Substitutions in a minibinder against a KTSC domain-containing protein

Target, a KTSC domain-containing protein from Rubritalea profundi: MLSMVNGTPNKMKPLKILLTLLTLLALTSCSKPAKDLSSYESARAWISSEYTAEVMEPSSRDIHRVEYYPGSPRQWLIVYFNSNKSKGYLYQKFPSSLWADWKAADSKGKWYKLNLKGNRTYFFTPE

Starting binder: IKVIAYDDYYKVYRDGKYLFTVFRFKDGNGDYRYAVVDKEGQPDFRDEDTLEDVIYKAIEDLN

Backbone model:
Amino acid sequence: MLSMVNGTPNKMKPLKILLTLLTLLALTSCSKPAKDLSSYESARAWISSEYTAEVMEPSSRDIHRVEYYPGSPRQWLIVYFNSNKSKGYLYQKFPSSLWADWKAADSKGKWYKLNLKGNRTYFFTPE
Amino acid sequence: IKVIAYDDYYKVYRDGKYLFTVFRFKDGNGDYRYAVVDKEGQPDFRDEDTLEDVIYKAIEDLN
């Protein structure tokens, strides 16, 4: 039990506070994925832990969710489709101009079909 | 053409060679549709009404 707020001077237990803080830091640090680009799942886990996504969750027949990482060096994109919502399709080198175009498109599914599907320029291949 | 059915998907073969998989799924409007996925793994969303039409049109696209 943390103690000792008996309303008197600030000889509070800084060691307990420090240990609590270190424990919290250790827990968060221990759960951070290592950089591992040798598989789609390990890469996706690392990217999402390392960078901040701009997210699109459109009203779409085909597209469930898209995550774009504009601050990442490789300009990562992760696409989730309604056909299998748990599988993130990973792309790289995705220009911010294309991201803006996709967000503005009337049909996210048609845009995917015309611009991204089968476009090997943006394929990520595990290393 | 040989089709092996599973719960939510169908694997399609021709002369013993795997061609693609067809997924049946509920789209964002709540309607059931099909998606064709080949060895490259990217879904091709289909608008045909029947599994048979999806398969024959997807095979035609291979040629």

All structures and outcomes here were predicted rather than measured, and real binding may differ.

1. P43->M was strongly disfavored by the calculation. In a binder loop, P43 had rested against the target's F81, Y89 and Y112, with a backbone hydrogen bond to Y112. The variant could not be docked reliably, perhaps because flexible methionine no longer held the loop in shape against these rings.

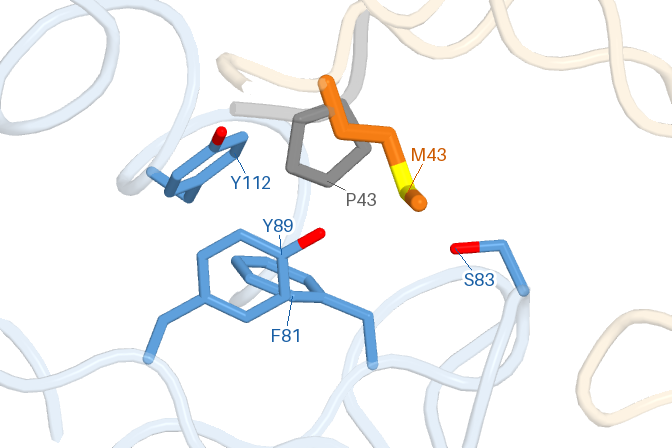
P43->M overlaid on the earlier pose, with the old side chain gray, the new one orange and target F81, S83, Y89 and Y112 blue. The close-ups each come from a single predicted structure, whose polar contacts are dashed; the text follows the consensus of the predictions, so the two can differ.

2. D44->L was predicted to impair binding severely. D44, in the binder's fifth strand, had lain against target K117. Leucine removed a negative charge beside that lysine, which may explain why the binder's placement became uncertain.

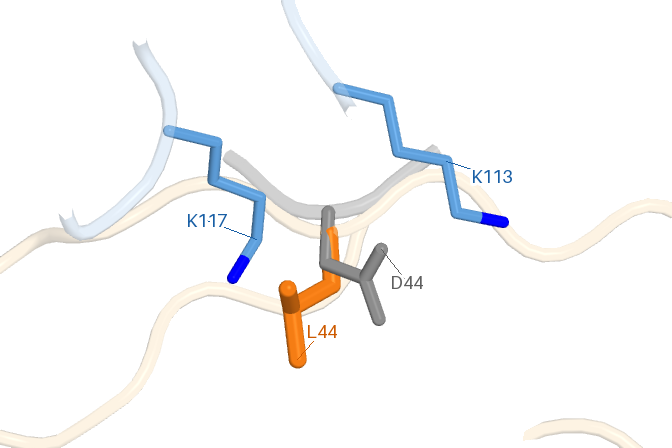
D44->L overlaid on the earlier pose, with target K113 and K117.

3. The combination Q42->H, D44->S, F45->I and K57->R was heavily disfavored by the calculation. Binder Q42 had contacted target K117 and F123 and hydrogen-bonded to the G118 backbone, D44 had touched K117, and F45 had sat against D62, F81 and Y112. The binder's helical K57 had no regular partner. No dependable complex emerged, and no single substitution could be blamed.

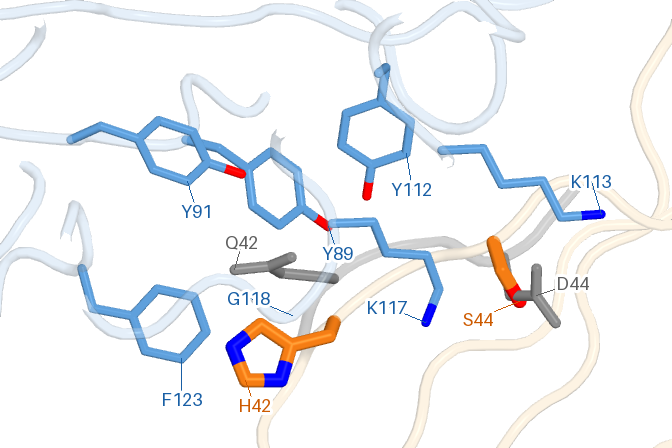
Q42->H and D44->S overlaid on the earlier pose, with target residues including Y112, K117, G118 and F123.

4. R33->V was predicted to weaken binding greatly. From the binder's fourth strand, R33 had formed a salt bridge with target D62 while lying against the like-charged R61. Valine removed that possible repulsion, yet the pose became unreliable, suggesting that the salt bridge and arginine's reach mattered more.

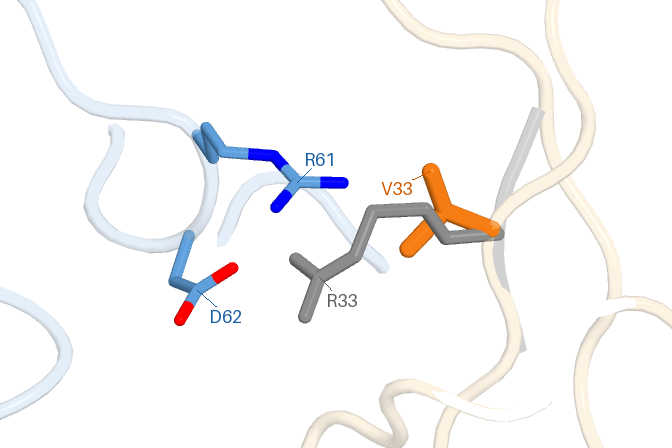
R33->V overlaid on the earlier pose, with target R61 and D62.

5. The calculation strongly disfavored D27->Q. D27, in the binder's third strand, had nestled against target R61 in a salt bridge. Glutamine is longer and neutral, and either difference could have left the binder without a well-defined position.

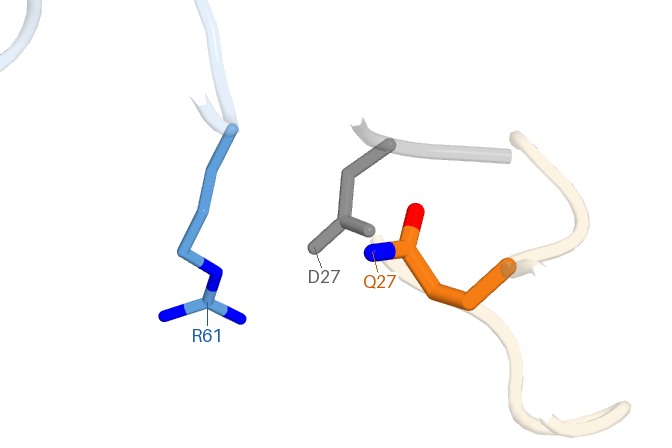
D27->Q overlaid on the earlier pose, with target R61.

6. Together, R33->F, E40->G, Q42->E and D47->S were predicted to impair binding sharply. Binder R33, E40 and D47 had formed salt bridges with target D62, R120 and R61, respectively, and Q42 had met K117, G118 and F123. The variant lacked a credible pose. Losing those charges was a plausible cause, though the effects could not be separated.

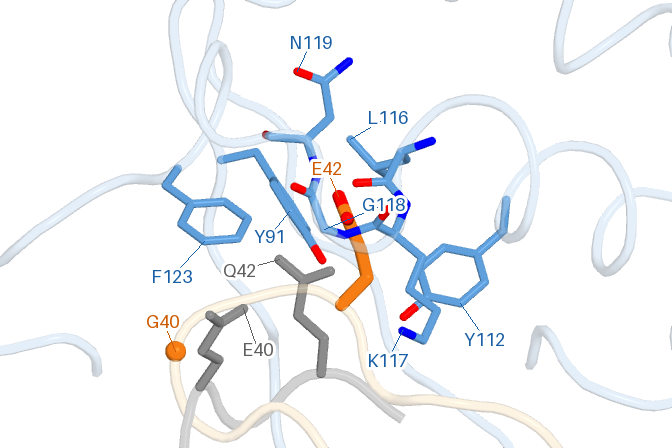
Q42->E and E40->G overlaid on the earlier pose, with target residues including K117, G118, N119 and F123.

7. D44->Y was strongly disfavored by the calculation and gave no reliable complex. Like leucine, tyrosine put a larger, uncharged group where aspartate had touched target K117. Its hydroxyl apparently could not stand in for a compact acid.

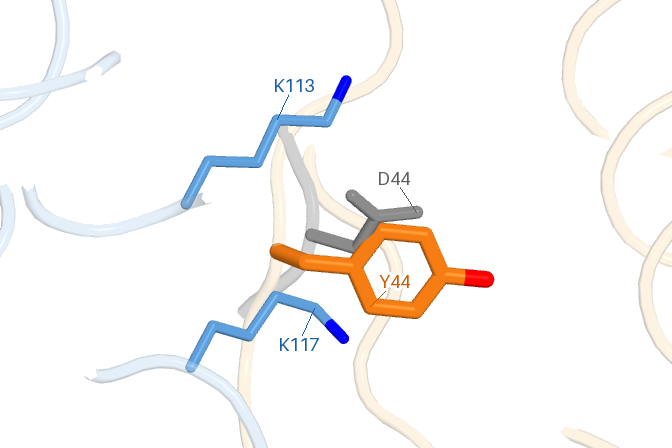
D44->Y overlaid on the earlier pose, with target K113 and K117.

8. D8->N was predicted to improve binding. Neither residue at this binder loop position made lasting contact with the target, so the contacts did not explain the gain. The variant became the working design.

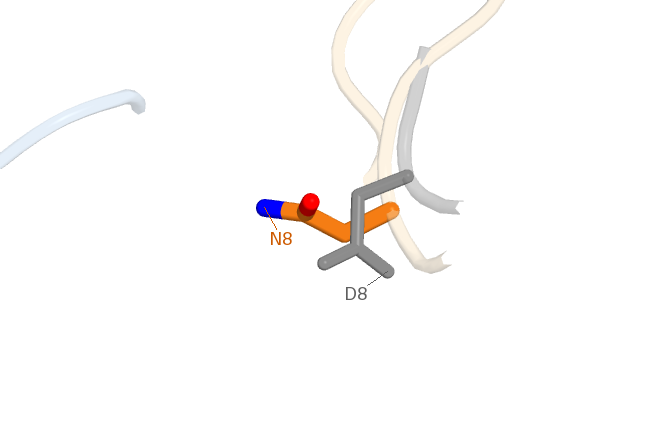
D8->N, with no target residue near enough to draw.

9. The set D27->N, R33->L, Q42->H and P43->E was predicted to bind far more weakly than the working design. It removed the binder's salt bridges from D27 to target R61 and from R33 to D62. It also replaced Q42, which now hydrogen-bonded to target Y91 and touched F123, and the proline beside F81, Y89 and Y112. Any of these changes could have made the pose uncertain.

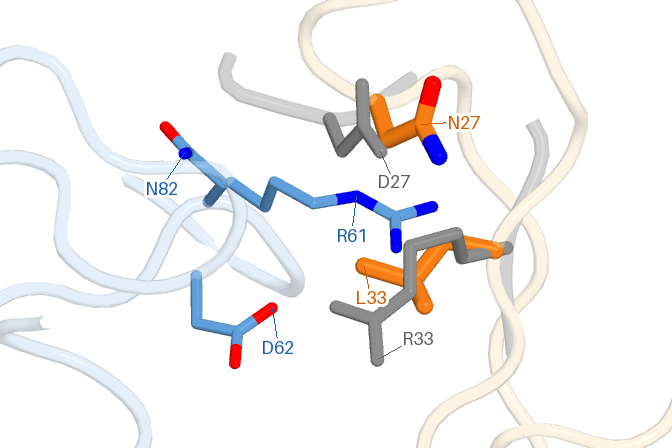
D27->N and R33->L overlaid on the earlier pose, with target R61, D62 and N82.

10. A35->I was heavily disfavored by the calculation. In the binder's fourth strand, A35 had only grazed target S83. Isoleucine left the docking in doubt, possibly because its branched side chain crowded the interface or the binder's own fold.

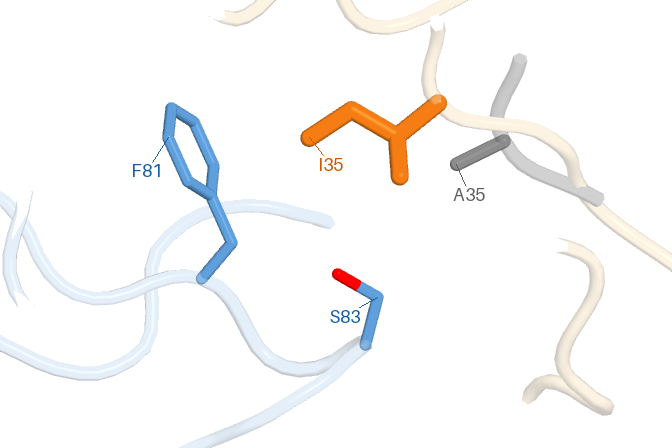
A35->I, with target F81 and S83.

11. Q42->D was favored by the calculation. Aspartate kept this loop residue's hydrogen bond to target Y91 and contact with F123, while adding contacts with Y89, Y112 and K117 and a hydrogen bond to the G118 backbone. Binder D44 gained a salt bridge with K117, although G41 lost its backbone hydrogen bond to Y89 and P43 no longer leaned on Y112. A short acid seemed to fit well among these hydrogen-bond donors. The substitution joined the working design.

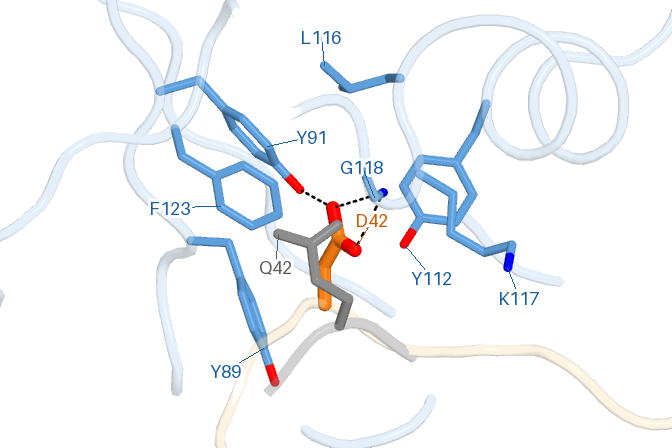
Q42->D, with target Y89, Y91, Y112, L116, K117, G118 and F123.

12. F25->S was predicted to impair binding greatly. From the binder's third strand, the F25 ring had covered target N82 and S83, which serine only brushed. Binder G28 lost its backbone hydrogen bond with R61, and D42 traded packing against Y112 for a hydrogen bond. The ring's broad surface probably helped seat the binder against this polar loop.

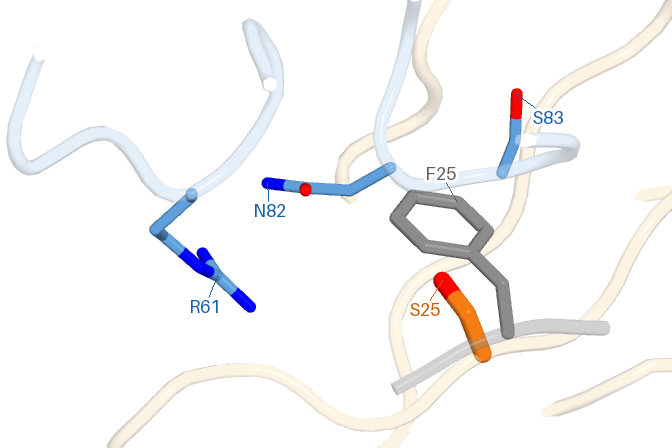
F25->S, with target R61, N82 and S83.

13. The calculation disfavored G28->Y. In the working design, this binder loop glycine had made backbone-to-backbone hydrogen bonds with target S60 and R61. Tyrosine lay against S59, S60 and R61 but lost those bonds, suggesting that close backbone approach was worth more than added surface.

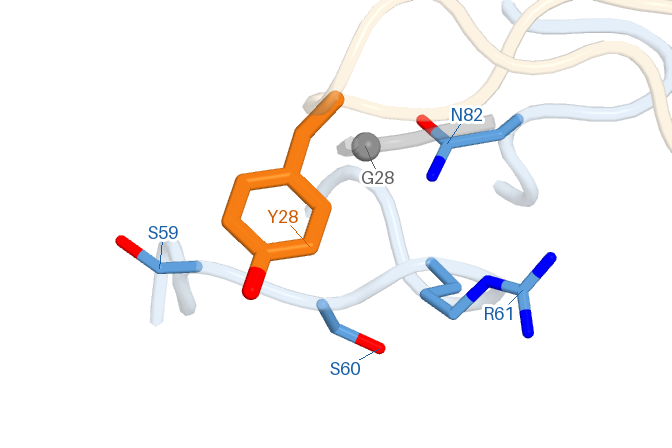
G28->Y, with target S59, S60, R61 and N82.

14. D27->E was predicted to weaken binding severely, and the binder could not be placed with confidence. Glutamate retained the charge that had paired with target R61 but added a methylene group. Since the similarly long glutamine was also disfavored, side-chain length appeared to matter here.

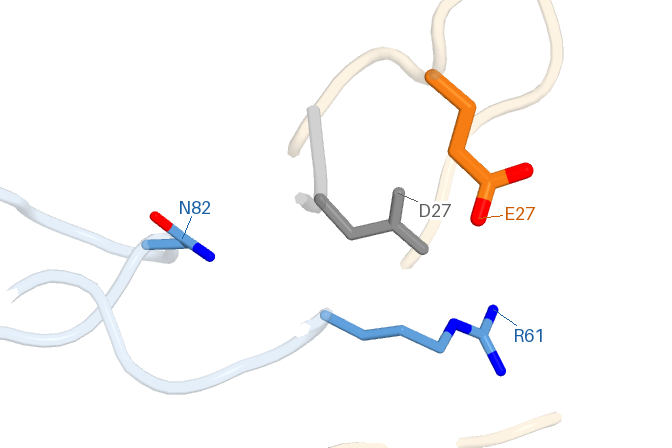
D27->E overlaid on the earlier pose, with target R61 and N82.

15. Combined, F23->Y, R24->H, Y32->P and R46->Y were predicted to improve binding. All lay in binder strands. Position 23 shifted its contact from target N84 to S83, P32 newly skimmed R61, and positions 24 and 46 remained without regular target partners. Binder R33 settled against D62, while D42 gained a backbone hydrogen bond and a salt bridge with K117. In exchange, D44 lost its salt bridge to that lysine and D42 its packing against Y112. No substitution could be credited alone, and all four entered the working design.

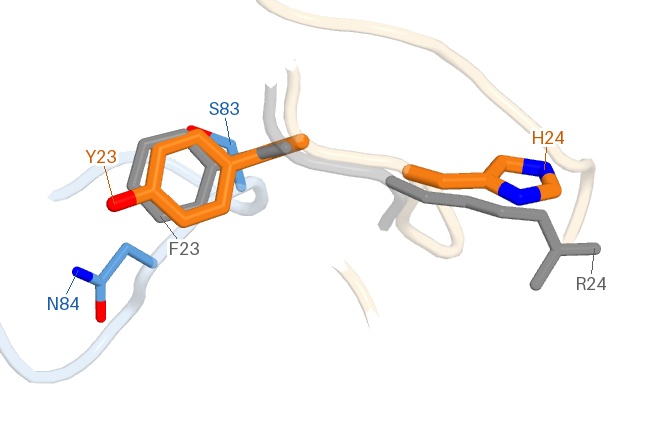
F23->Y and R24->H, with target S83 and N84.

16. F45->L was strongly disfavored by the calculation. In the binder's fifth strand, F45 had lain against target D62, F81 and Y112. Leucine kept the hydrophobic character but gave no trustworthy pose, suggesting that this aromatic patch needed a larger, flat ring.

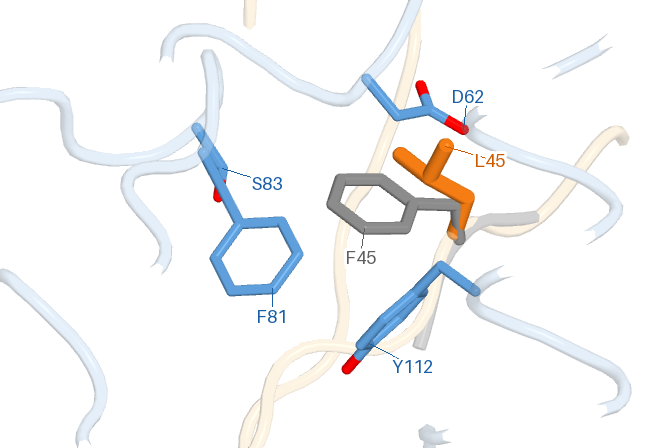
F45->L overlaid on the earlier pose, with target D62, F81, S83 and Y112.

17. D31->K left predicted binding essentially unchanged. Neither side chain at this position in the binder's fourth strand consistently reached the target, which may explain why charge reversal was tolerated. A salt bridge appeared between binder D47 and target R61 without clear benefit, and the working design kept D31.

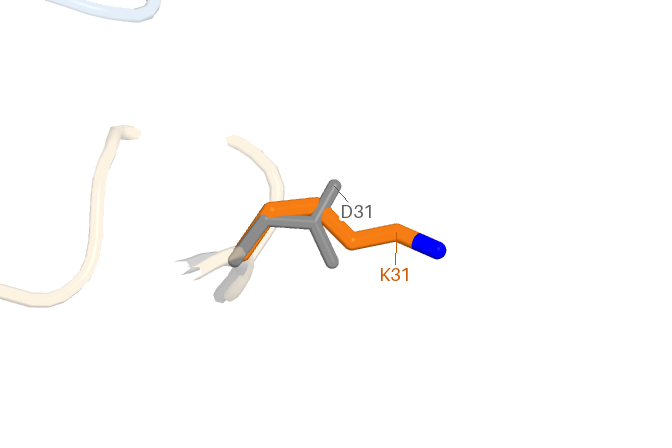
D31->K, with no target residue near enough to draw.

The best design was variant 15, carrying D8->N, F23->Y, R24->H, Y32->P, Q42->D and R46->Y. The calculation favored it far above the starting binder and modelled its interface with confidence.

Final binder: IKVIAYDNYYKVYRDGKYLFTVYHFKDGNGDPRYAVVDKEGDPDFYDEDTLEDVIYKAIEDLN

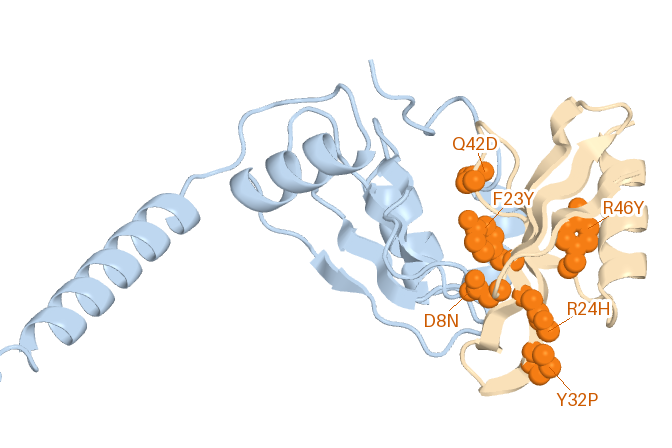
The final complex, with the target pale blue, the binder pale orange and side chains that differ from the start as orange spheres.

Against the target's aromatic patch and K117 loop, the predictions favored a specific run of binder residues at 42 to 45. Position 42 suited a short acid, hydrogen-bonding to target Y91, Y112 and the G118 backbone and pairing with K117. Proline was preferred at 43 against F81 and Y89, aspartate at 44 beside K117, and phenylalanine at 45 against D62, F81 and Y112.

At target R61 and D62, the predictions favored complementary charges, with aspartate at binder position 27 and arginine at 33, plus glycine at 28 for backbone hydrogen bonding. Target N82 and S83 were well served by a ring at 25, accompanied in the final design by tyrosine at 23.

The calculation argued against lengthening D27, adding bulk at G28 or A35, shrinking F25 or F45, exchanging P43 for a flexible chain, and putting hydrophobic residues in place of R33 or D44. Even the conservative D27->E and F45->L were strongly disfavored, so shape appeared to matter alongside charge and hydrophobicity.